# Design review: an antibody Fv against a PepSY domain-containing protein

## The starting design and how it sat

The starting design was an antibody Fv, modelled against a PepSY domain-containing protein from Planctomycetia. Its heavy chain (HC) and light chain (LC) are each numbered sequentially, and residues without a chain label belong to the target.

Target sequence, possibly a single domain: MESSETIRAHAIDFFLENGADPTAGMQEVIVLADGCYSGRRFFCAELQVAWNPQTGILSLIDDKAETTEISINDEDPTANAA

Starting Fv: VH: QVQLQESGPGLVKPSETLSLTCTVSGFTSDKFVIHWVRQAPGKGLEWLGVINTNGVAFYNTPFTSRLTISVDTSKNQFSLKLSSVTAADTAVYYCARRKNGAFDHWGQGTLVTVSS VL: EIVLTQSPDFQSVTPKEKVTITCRASQSVFERLHWYQQKPDQSPKLLIKHVSTLQSGIPSRFSGSGSGTDFTLTINSLEAEDAATYYCQQTFSLPSTFGQGTKLEIK

This is the structural model for those sequences.
């Protein structure tokens, strides 16, 4: 189970690693799909972190718009059904 | 080739400020982070904080009131100051480079002893 | 803070045997789990990054596996030079944390 605090702490770490200052201007946005909560996005400078709790995928988007994906359940897609 | 080297006084009196420098070389990127980690004699590794090359730092919670980490990019030097030290701060202090998530390069470490 | 618990704390092992060390995280750390080797009076040395990726220059007898909260370092056919203390580390969530260490000795 990933808390929003843990995901936020990861976003801070990603922003620091890429030369940004999350203490000066990190934005957090709730994502809706069809009016239902669908995750969160964190923005700092030109960097972005996107969390999709339905799929368990965390997307890290760098300043060149290149994306790295991290999955909680990357070994078996059916494990996400729980 | 990436290298990190810690330096400092070796002995610090209680209540004084511990001051260390990490000198880095061989970096091919101007975007990286330096972490500080310490290890008390016979004990495990303890993470202290991180700083990026733009001088933005994040500290482990127990140290937020005593710890300052800074950088001088013109000298390739990262500094650590820990105020109000006690015997519990006796440890080997390491700086380590983290890039892409892992601490792939560590300094050799410098022992700091806090003693009267 | 995410706590990493290693098992065993200590193991005495005969050369050529397979060694398995486990690391359990109190919360998911995704693939941001790394393994380090530390010999006496030396700094830690990165063995495996991101669960299973072997660092350059590390012998292929070392491997890593796991996901989420449960991770394993395996040394296949132990060599005498592998006597050391091994640490897992998570770098997913600040503050970064380490396991308590596993000391391996050669019989």

The Fv lay along the target's N-terminal helix and the following loop. On the helix, LC Gln27 hydrogen-bonded to Thr6, LC Phe30 and LC Phe92 supplied aromatic packing, LC Leu94 rested against Asp13, and HC Arg98 formed salt bridges with Asp13 and Glu17. HC Asn52 and HC Asn54 hydrogen-bonded to the backbone where helix became loop, while HC Lys31 paired with Asp63.

All structures and outcomes described here are a model's predictions, plausible but untested by experiment. Each step mutated the parent, meaning the best design up to that point.

## The HC loops and the LC phenylalanines

Step 1 combined HC N54Y + LC F30L. The asparagine had hydrogen-bonded to the Gly19 backbone, and the phenylalanine had lain against Glu2 and Ile72. Predicted binding was reduced, and the variant could not be placed reliably. Losing either the hydrogen bond or the aromatic packing may have been responsible.

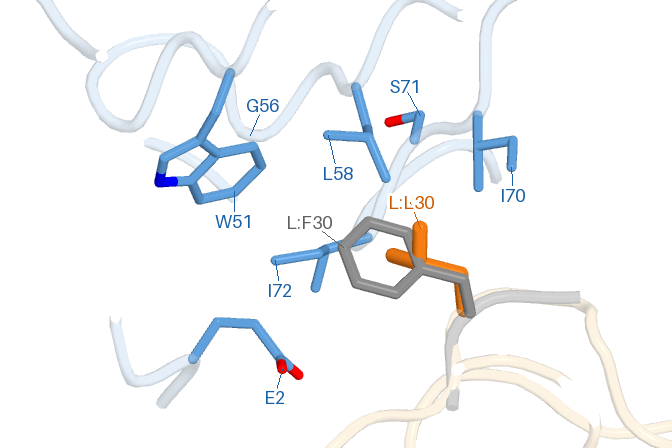
LC F30L overlaid on the parent's pose near Glu2, Ile70 and Ile72, with the old side chain gray, the new one orange and target residues blue. Dashes in these pictures mark polar contacts in a single prediction; a bond that most other predictions lack is treated as absent in the text.

Step 2, HC V33I, enlarged a valine that only grazed Leu16 and Glu17. The mutation was predicted to diminish binding. No dependable pose emerged, but there may have been too little room for an extra carbon against the end of the helix.

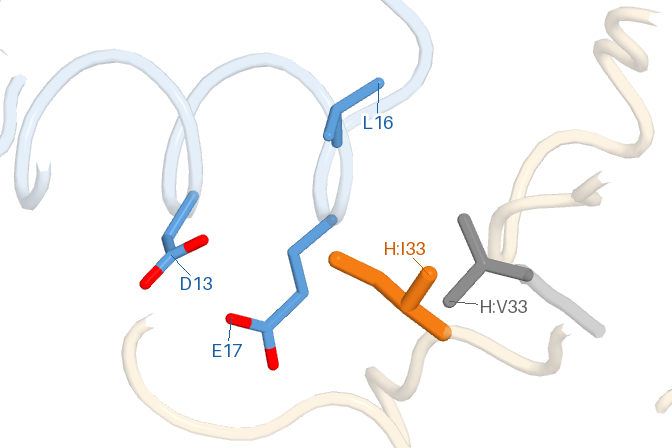
HC V33I beside Asp13, Leu16 and Glu17.

In step 3, HC V56I made the same substitution at a valine resting on Leu16 and Asp21. Predicted binding was essentially unchanged, and the parent was kept. The isoleucine retained only Asp21 as the pose shifted. HC Asn52 gained packing against Gly19, perhaps offsetting the loss of the LC Phe92 backbone bond to His10 and the LC Leu94 contact with Asp13.

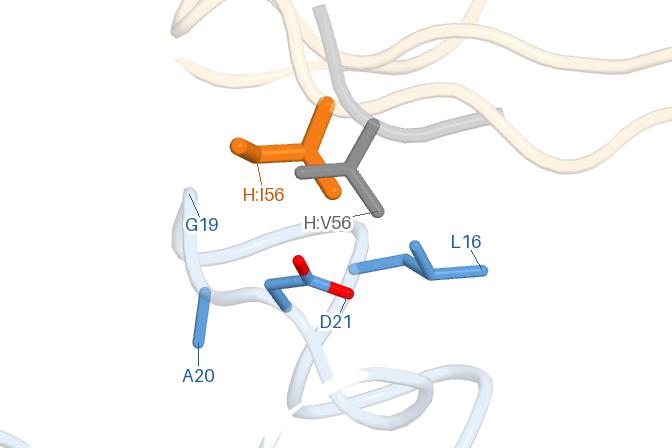
HC V56I with Leu16, Gly19, Ala20 and Asp21.

HC F32N, step 4, replaced a phenylalanine in marginal contact with Glu17. It reduced predicted binding and left the pose uncertain. So faint a contact does not explain the result, though the ring may have supported the shape of its own loop.

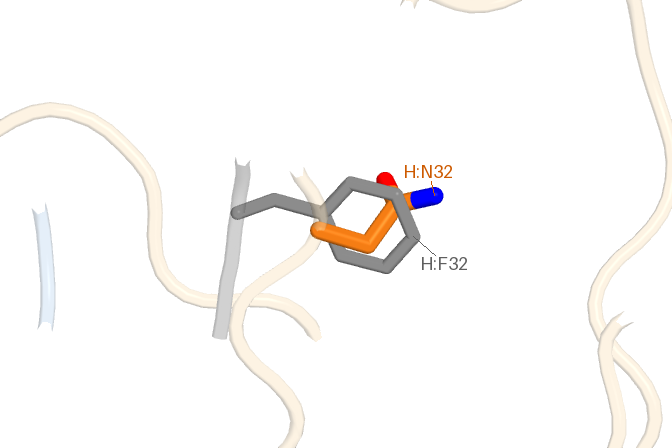
HC F32N overlaid on the parent's pose, with no target residue near enough to draw.

Step 5 introduced HC V33N, putting a polar amide where valine had brushed Leu16 and Glu17. Predicted binding fell, and the model found no convincing placement. Asparagine is costly to strip of water and probably found no compensating partner beside Leu16.

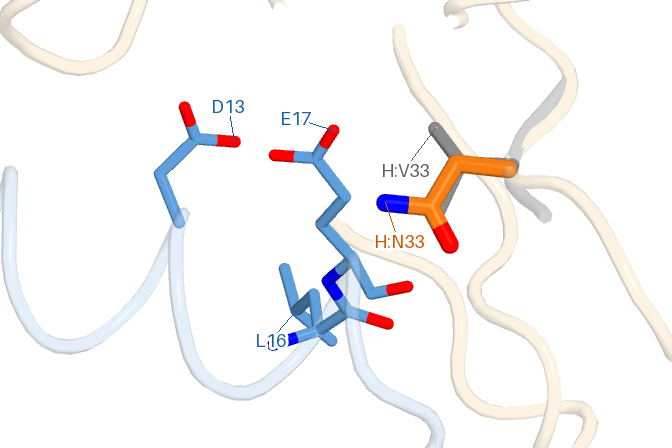
HC V33N overlaid on the parent's pose near Asp13, Leu16 and Glu17.

Step 6, HC N54Y + HC R98H, altered both the hydrogen-bond partner of Gly19 and the arginine bridging Asp13 and Glu17. The pair was predicted to diminish binding, with no trustworthy pose. HC N54Y was shared with step 1, which casts suspicion on the bulky tyrosine, but it was never tested alone.

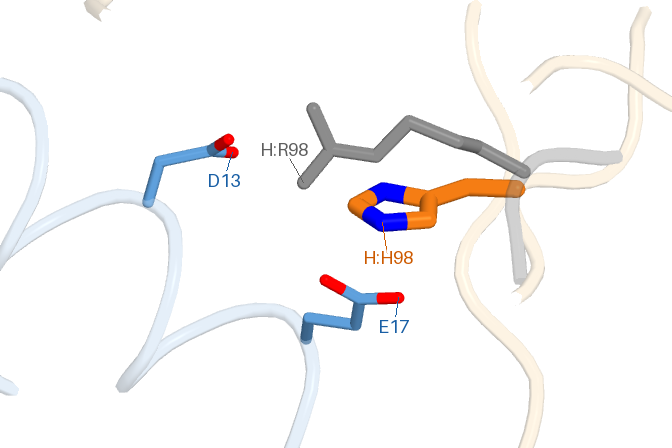
HC R98H overlaid on the parent's pose beside Asp13 and Glu17.

In step 7, HC N52L removed an amide that hydrogen-bonded to the backbone of Leu16 and Ala20. Predicted binding was reduced, and the pose was unresolved. Leucine is similar in size but its side chain cannot form hydrogen bonds, so those bonds probably mattered.

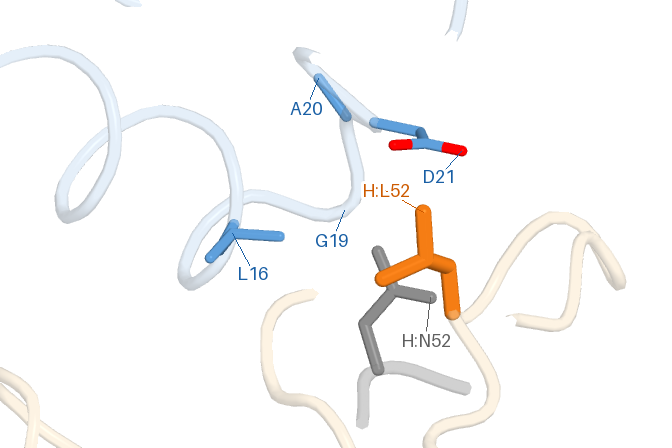
HC N52L with Leu16, Gly19, Ala20 and Asp21.

Step 8, LC F30R, exchanged the ring lying on Glu2 and Ile72 for a flexible cation. This was predicted to diminish binding, and no reliable placement was found. Although the target is acidic, added positive charge apparently could not replace aromatic packing here.

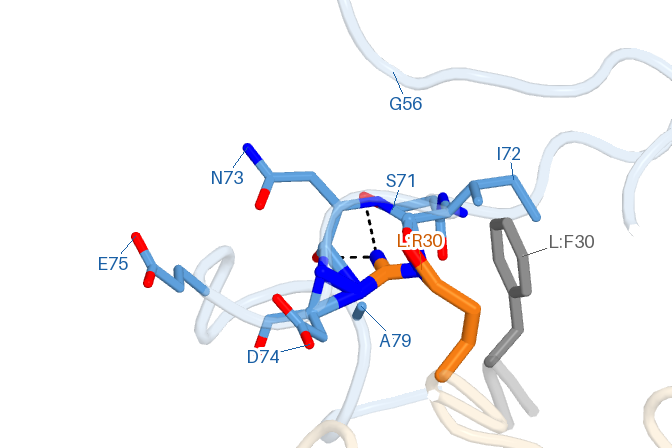
LC F30R near Ile72, Asp74 and Glu75.

LC F92D followed in step 9. The phenylalanine had covered Thr6 and His10, with its backbone hydrogen-bonded to His10. Predicted binding dropped, leaving no credible pose. Aspartate probably gave up useful packing while bringing negative charge to an already acidic helix.

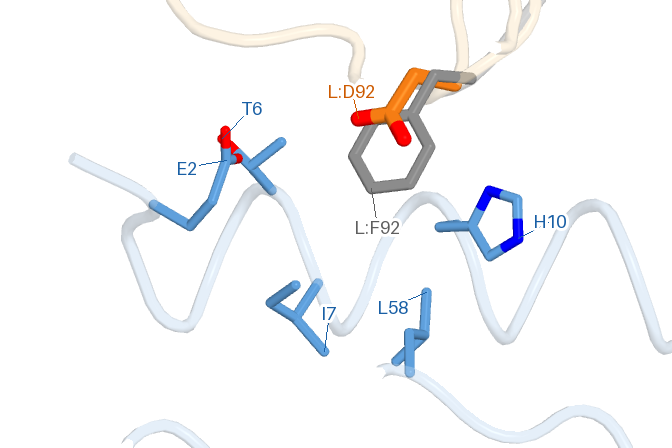
LC F92D overlaid on the parent's pose near Glu2, Thr6 and His10.

## The end of the helix and the CDR2 loops

Step 10, HC V33A, shortened the valine that skimmed Leu16 and Glu17. Predicted binding was improved, and this variant became the parent. Alanine touched the same residues just as lightly, but the pose shifted: HC Lys31 settled against Asn18, and HC Asn52 and HC Asn54 against Gly19. In exchange, HC Val56 lost Leu16, HC Arg98 lost its bridge to Glu17, and LC Phe30 left Glu2. Taken with the isoleucine and asparagine results, this suggests that a small side chain let the HC loops seat more closely.

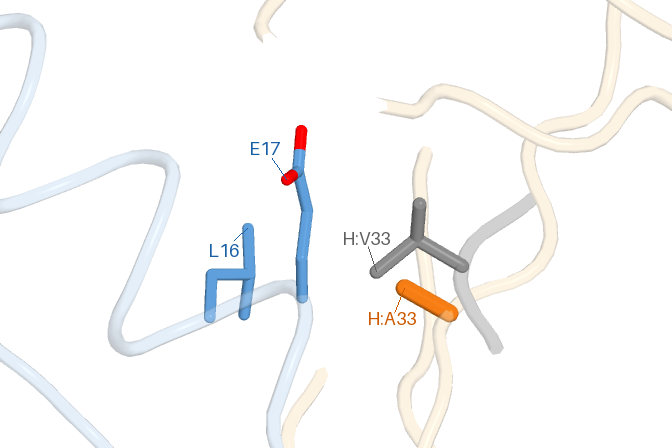
HC V33A beside Leu16 and Glu17.

Step 11 made LC S52N at a serine with no persistent target contact. Predicted binding stayed about the same, so the mutation was not retained. The asparagine also found no lasting partner, which likely explains the indifference. Elsewhere, LC Glu31 gained packing against Thr6 and LC Phe30 lost contact with Ser3.

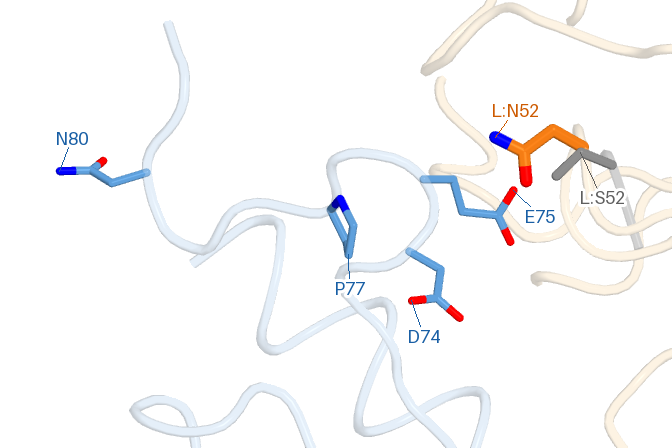
LC S52N with Asp74, Glu75, Pro77 and Asn80.

Step 12 paired HC V56I + HC F58L, where the valine had leaned on Asp21 and the phenylalanine on Leu16 and Thr23. With predicted binding effectively unchanged, the parent stood. Isoleucine kept Asp21, and leucine kept Leu16 but not Thr23, suggesting that this patch tolerated different hydrophobic shapes.

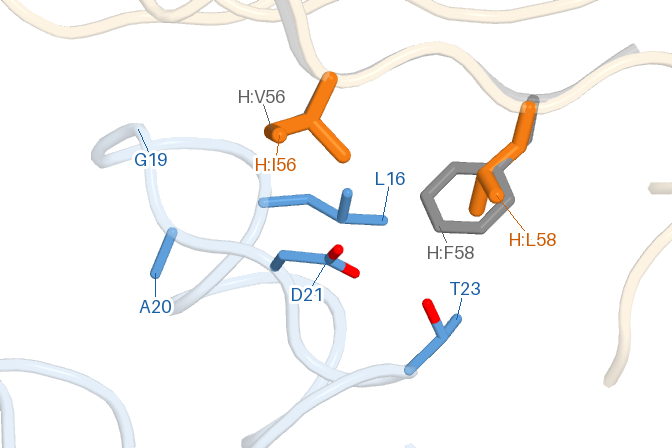
HC V56I + HC F58L near Leu16, Asp21 and Thr23.

## The LC along the helix

Step 13 was LC R32K + LC K49P. The arginine had lain across Ala9 and His10, hydrogen-bonded to His10 and formed a salt bridge with Asp13, whereas the framework lysine had no stable target contact. Predicted binding was greatly reduced, and the complex could not be modelled with confidence. Lysine may have failed to reproduce the guanidinium's interactions, or proline may have distorted the framework; the two effects could not be separated.

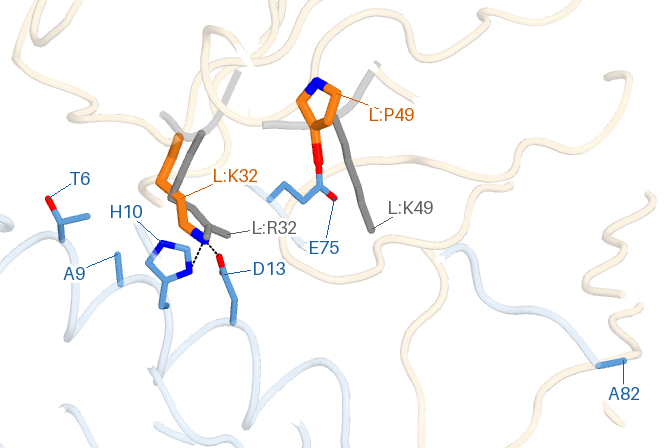
LC R32K + LC K49P with Thr6, Ala9, His10 and Asp13.

In step 14, LC F30Y + LC F92L changed two rings on the helix. In this parent, LC Phe30 touched Ser3, Glu5 and Thr6, and LC Phe92 touched Glu5 and Ala9. The combination was predicted to boost binding, and both mutations were carried forward. The tyrosine packed against Ser3 and Glu5 and hydrogen-bonded to both, while the leucine only brushed Glu5, Thr6 and Ala9. A hydroxyl plausibly suited the polar start of the helix, although neither mutation was tested separately.

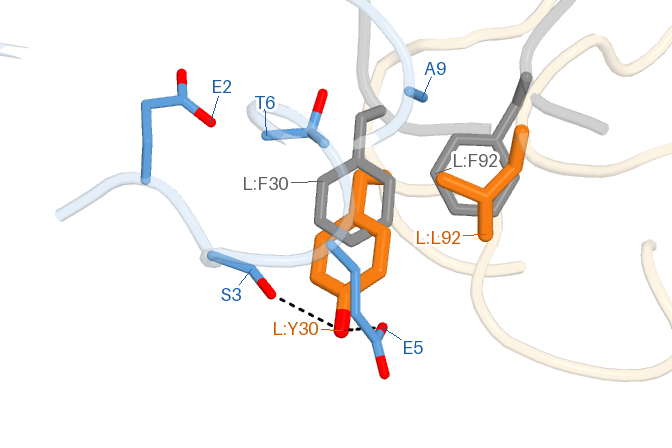
LC F30Y + LC F92L beside Glu2, Ser3, Glu5, Thr6 and Ala9.

## Around Asp13 and Glu17

Step 15, HC R98K + LC L92D, replaced the arginine paired with Asp13 and the leucine lightly touching Glu5, Thr6 and Ala9. Together they reduced predicted binding. Lysine preserved the salt bridge, and aspartate grazed Thr6 and Ala9. However, LC Arg32 lost its own bridge to Asp13, and hydrogen bonds from LC Glu31 to Thr6 and from HC Asn52 to the Gly19 backbone disappeared. Repulsion of the aspartate would agree with step 9, but the lysine may also have contributed.

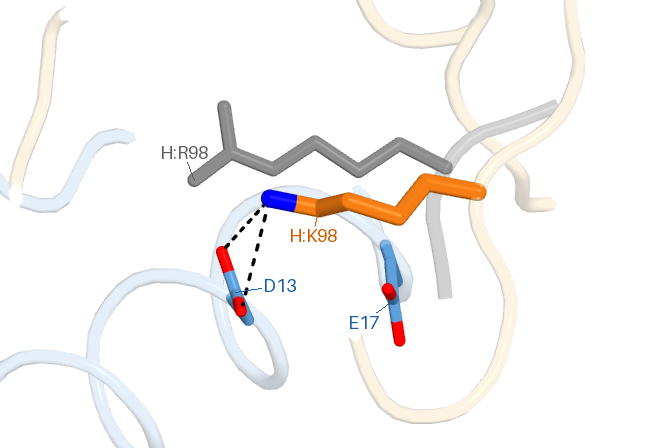
HC R98K beside Asp13 and Glu17.

HC F32P, step 16, changed a residue whose backbone now hydrogen-bonded to the backbone of Glu17. Proline was predicted to diminish binding. It made only glancing contact with Glu17, and HC Asn52 lost its bond to Gly19, although HC Val56 regained Leu16. Proline lacks an amide hydrogen and restricts the backbone, either of which could have disturbed the loop. As in step 4, losing the ring may also have mattered.

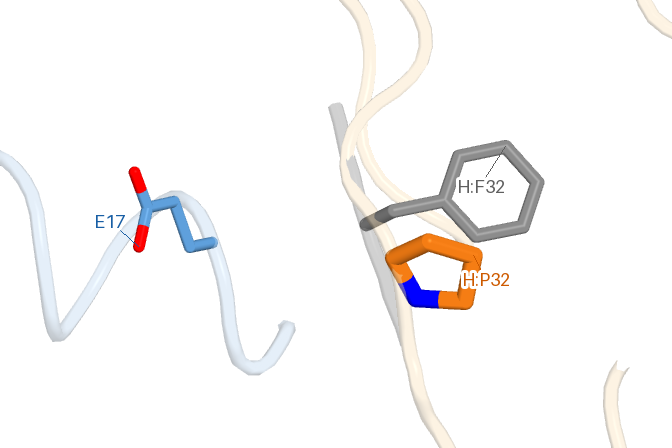
HC F32P next to Glu17.

Step 17, HC R98S, substituted a small polar residue for the arginine bridging to Asp13. Predicted binding improved, and the mutation was kept. Serine hydrogen-bonded to Glu17, and HC Ala33 packed against that glutamate, while the bond from HC Asn52 to Gly19 was lost. With LC Arg32 already pairing with Asp13, the HC arginine was probably dispensable, and removing its bulk may have made room for Glu17.

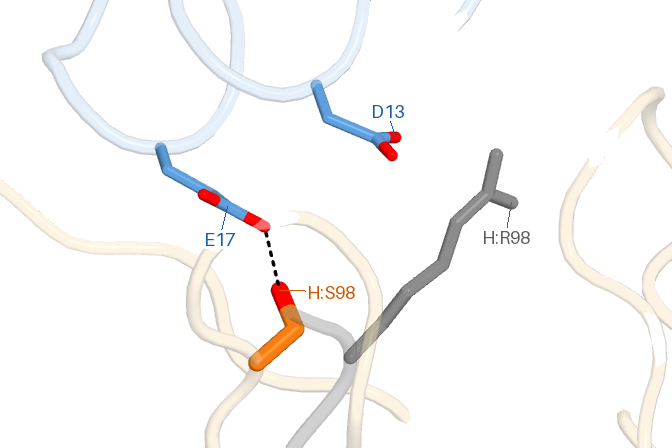
HC R98S beside Asp13 and Glu17.

## The whole interface

The best design came from step 17 and carried HC V33A + HC R98S + LC F30Y + LC F92L. Its predicted binding was greatly improved over the start, with moderate confidence in the modelled interface.

Final Fv: VH: QVQLQESGPGLVKPSETLSLTCTVSGFTSDKFAIHWVRQAPGKGLEWLGVINTNGVAFYNTPFTSRLTISVDTSKNQFSLKLSSVTAADTAVYYCARSKNGAFDHWGQGTLVTVSS VL: EIVLTQSPDFQSVTPKEKVTITCRASQSVYERLHWYQQKPDQSPKLLIKHVSTLQSGIPSRFSGSGSGTDFTLTINSLEAEDAATYYCQQTLSLPSTFGQGTKLEIK

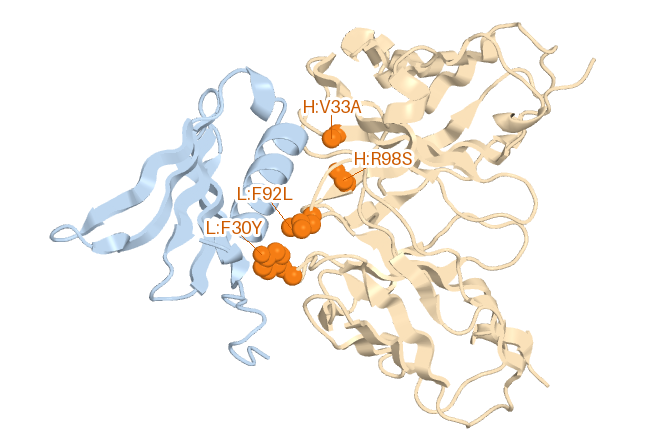
The final complex, with the target pale blue, the Fv pale orange and side chains that differ from the start shown as orange spheres.

## What this target wants from a binder

Around Leu16 and Glu17, the predictions favored small side chains: alanine at HC 33 and serine at HC 98. Glu17 was held by that serine and by the backbones of HC Phe32, HC Asn100 and HC Gly101. The target backbone from Leu16 to Ala20 suited asparagine at HC 52 and, less certainly, HC 54. Hydrophobic residues at HC 56 and HC 58 covered Leu16, Asp21 and Thr23, with some freedom of shape.

Along the helix, the favored arrangement placed LC Tyr30 against Glu2, Ser3, Glu5 and Thr6, together with LC Leu92 against Glu5. LC Glu31 hydrogen-bonded to Thr6 and His10, LC His50 rested on His10, and LC Arg32 engaged Ala9, His10 and Asp13.

The predictions argued against isoleucine or asparagine at HC 33, asparagine or proline at HC 32, leucine at HC 52, arginine at LC 30 and aspartate at LC 92. HC N54Y, HC R98H, HC R98K, LC R32K and LC K49P also warrant caution, though they appeared only in combinations. Despite the target's acidity, the predictions favored close fit and well-placed hydrogen bonds over extra positive charge.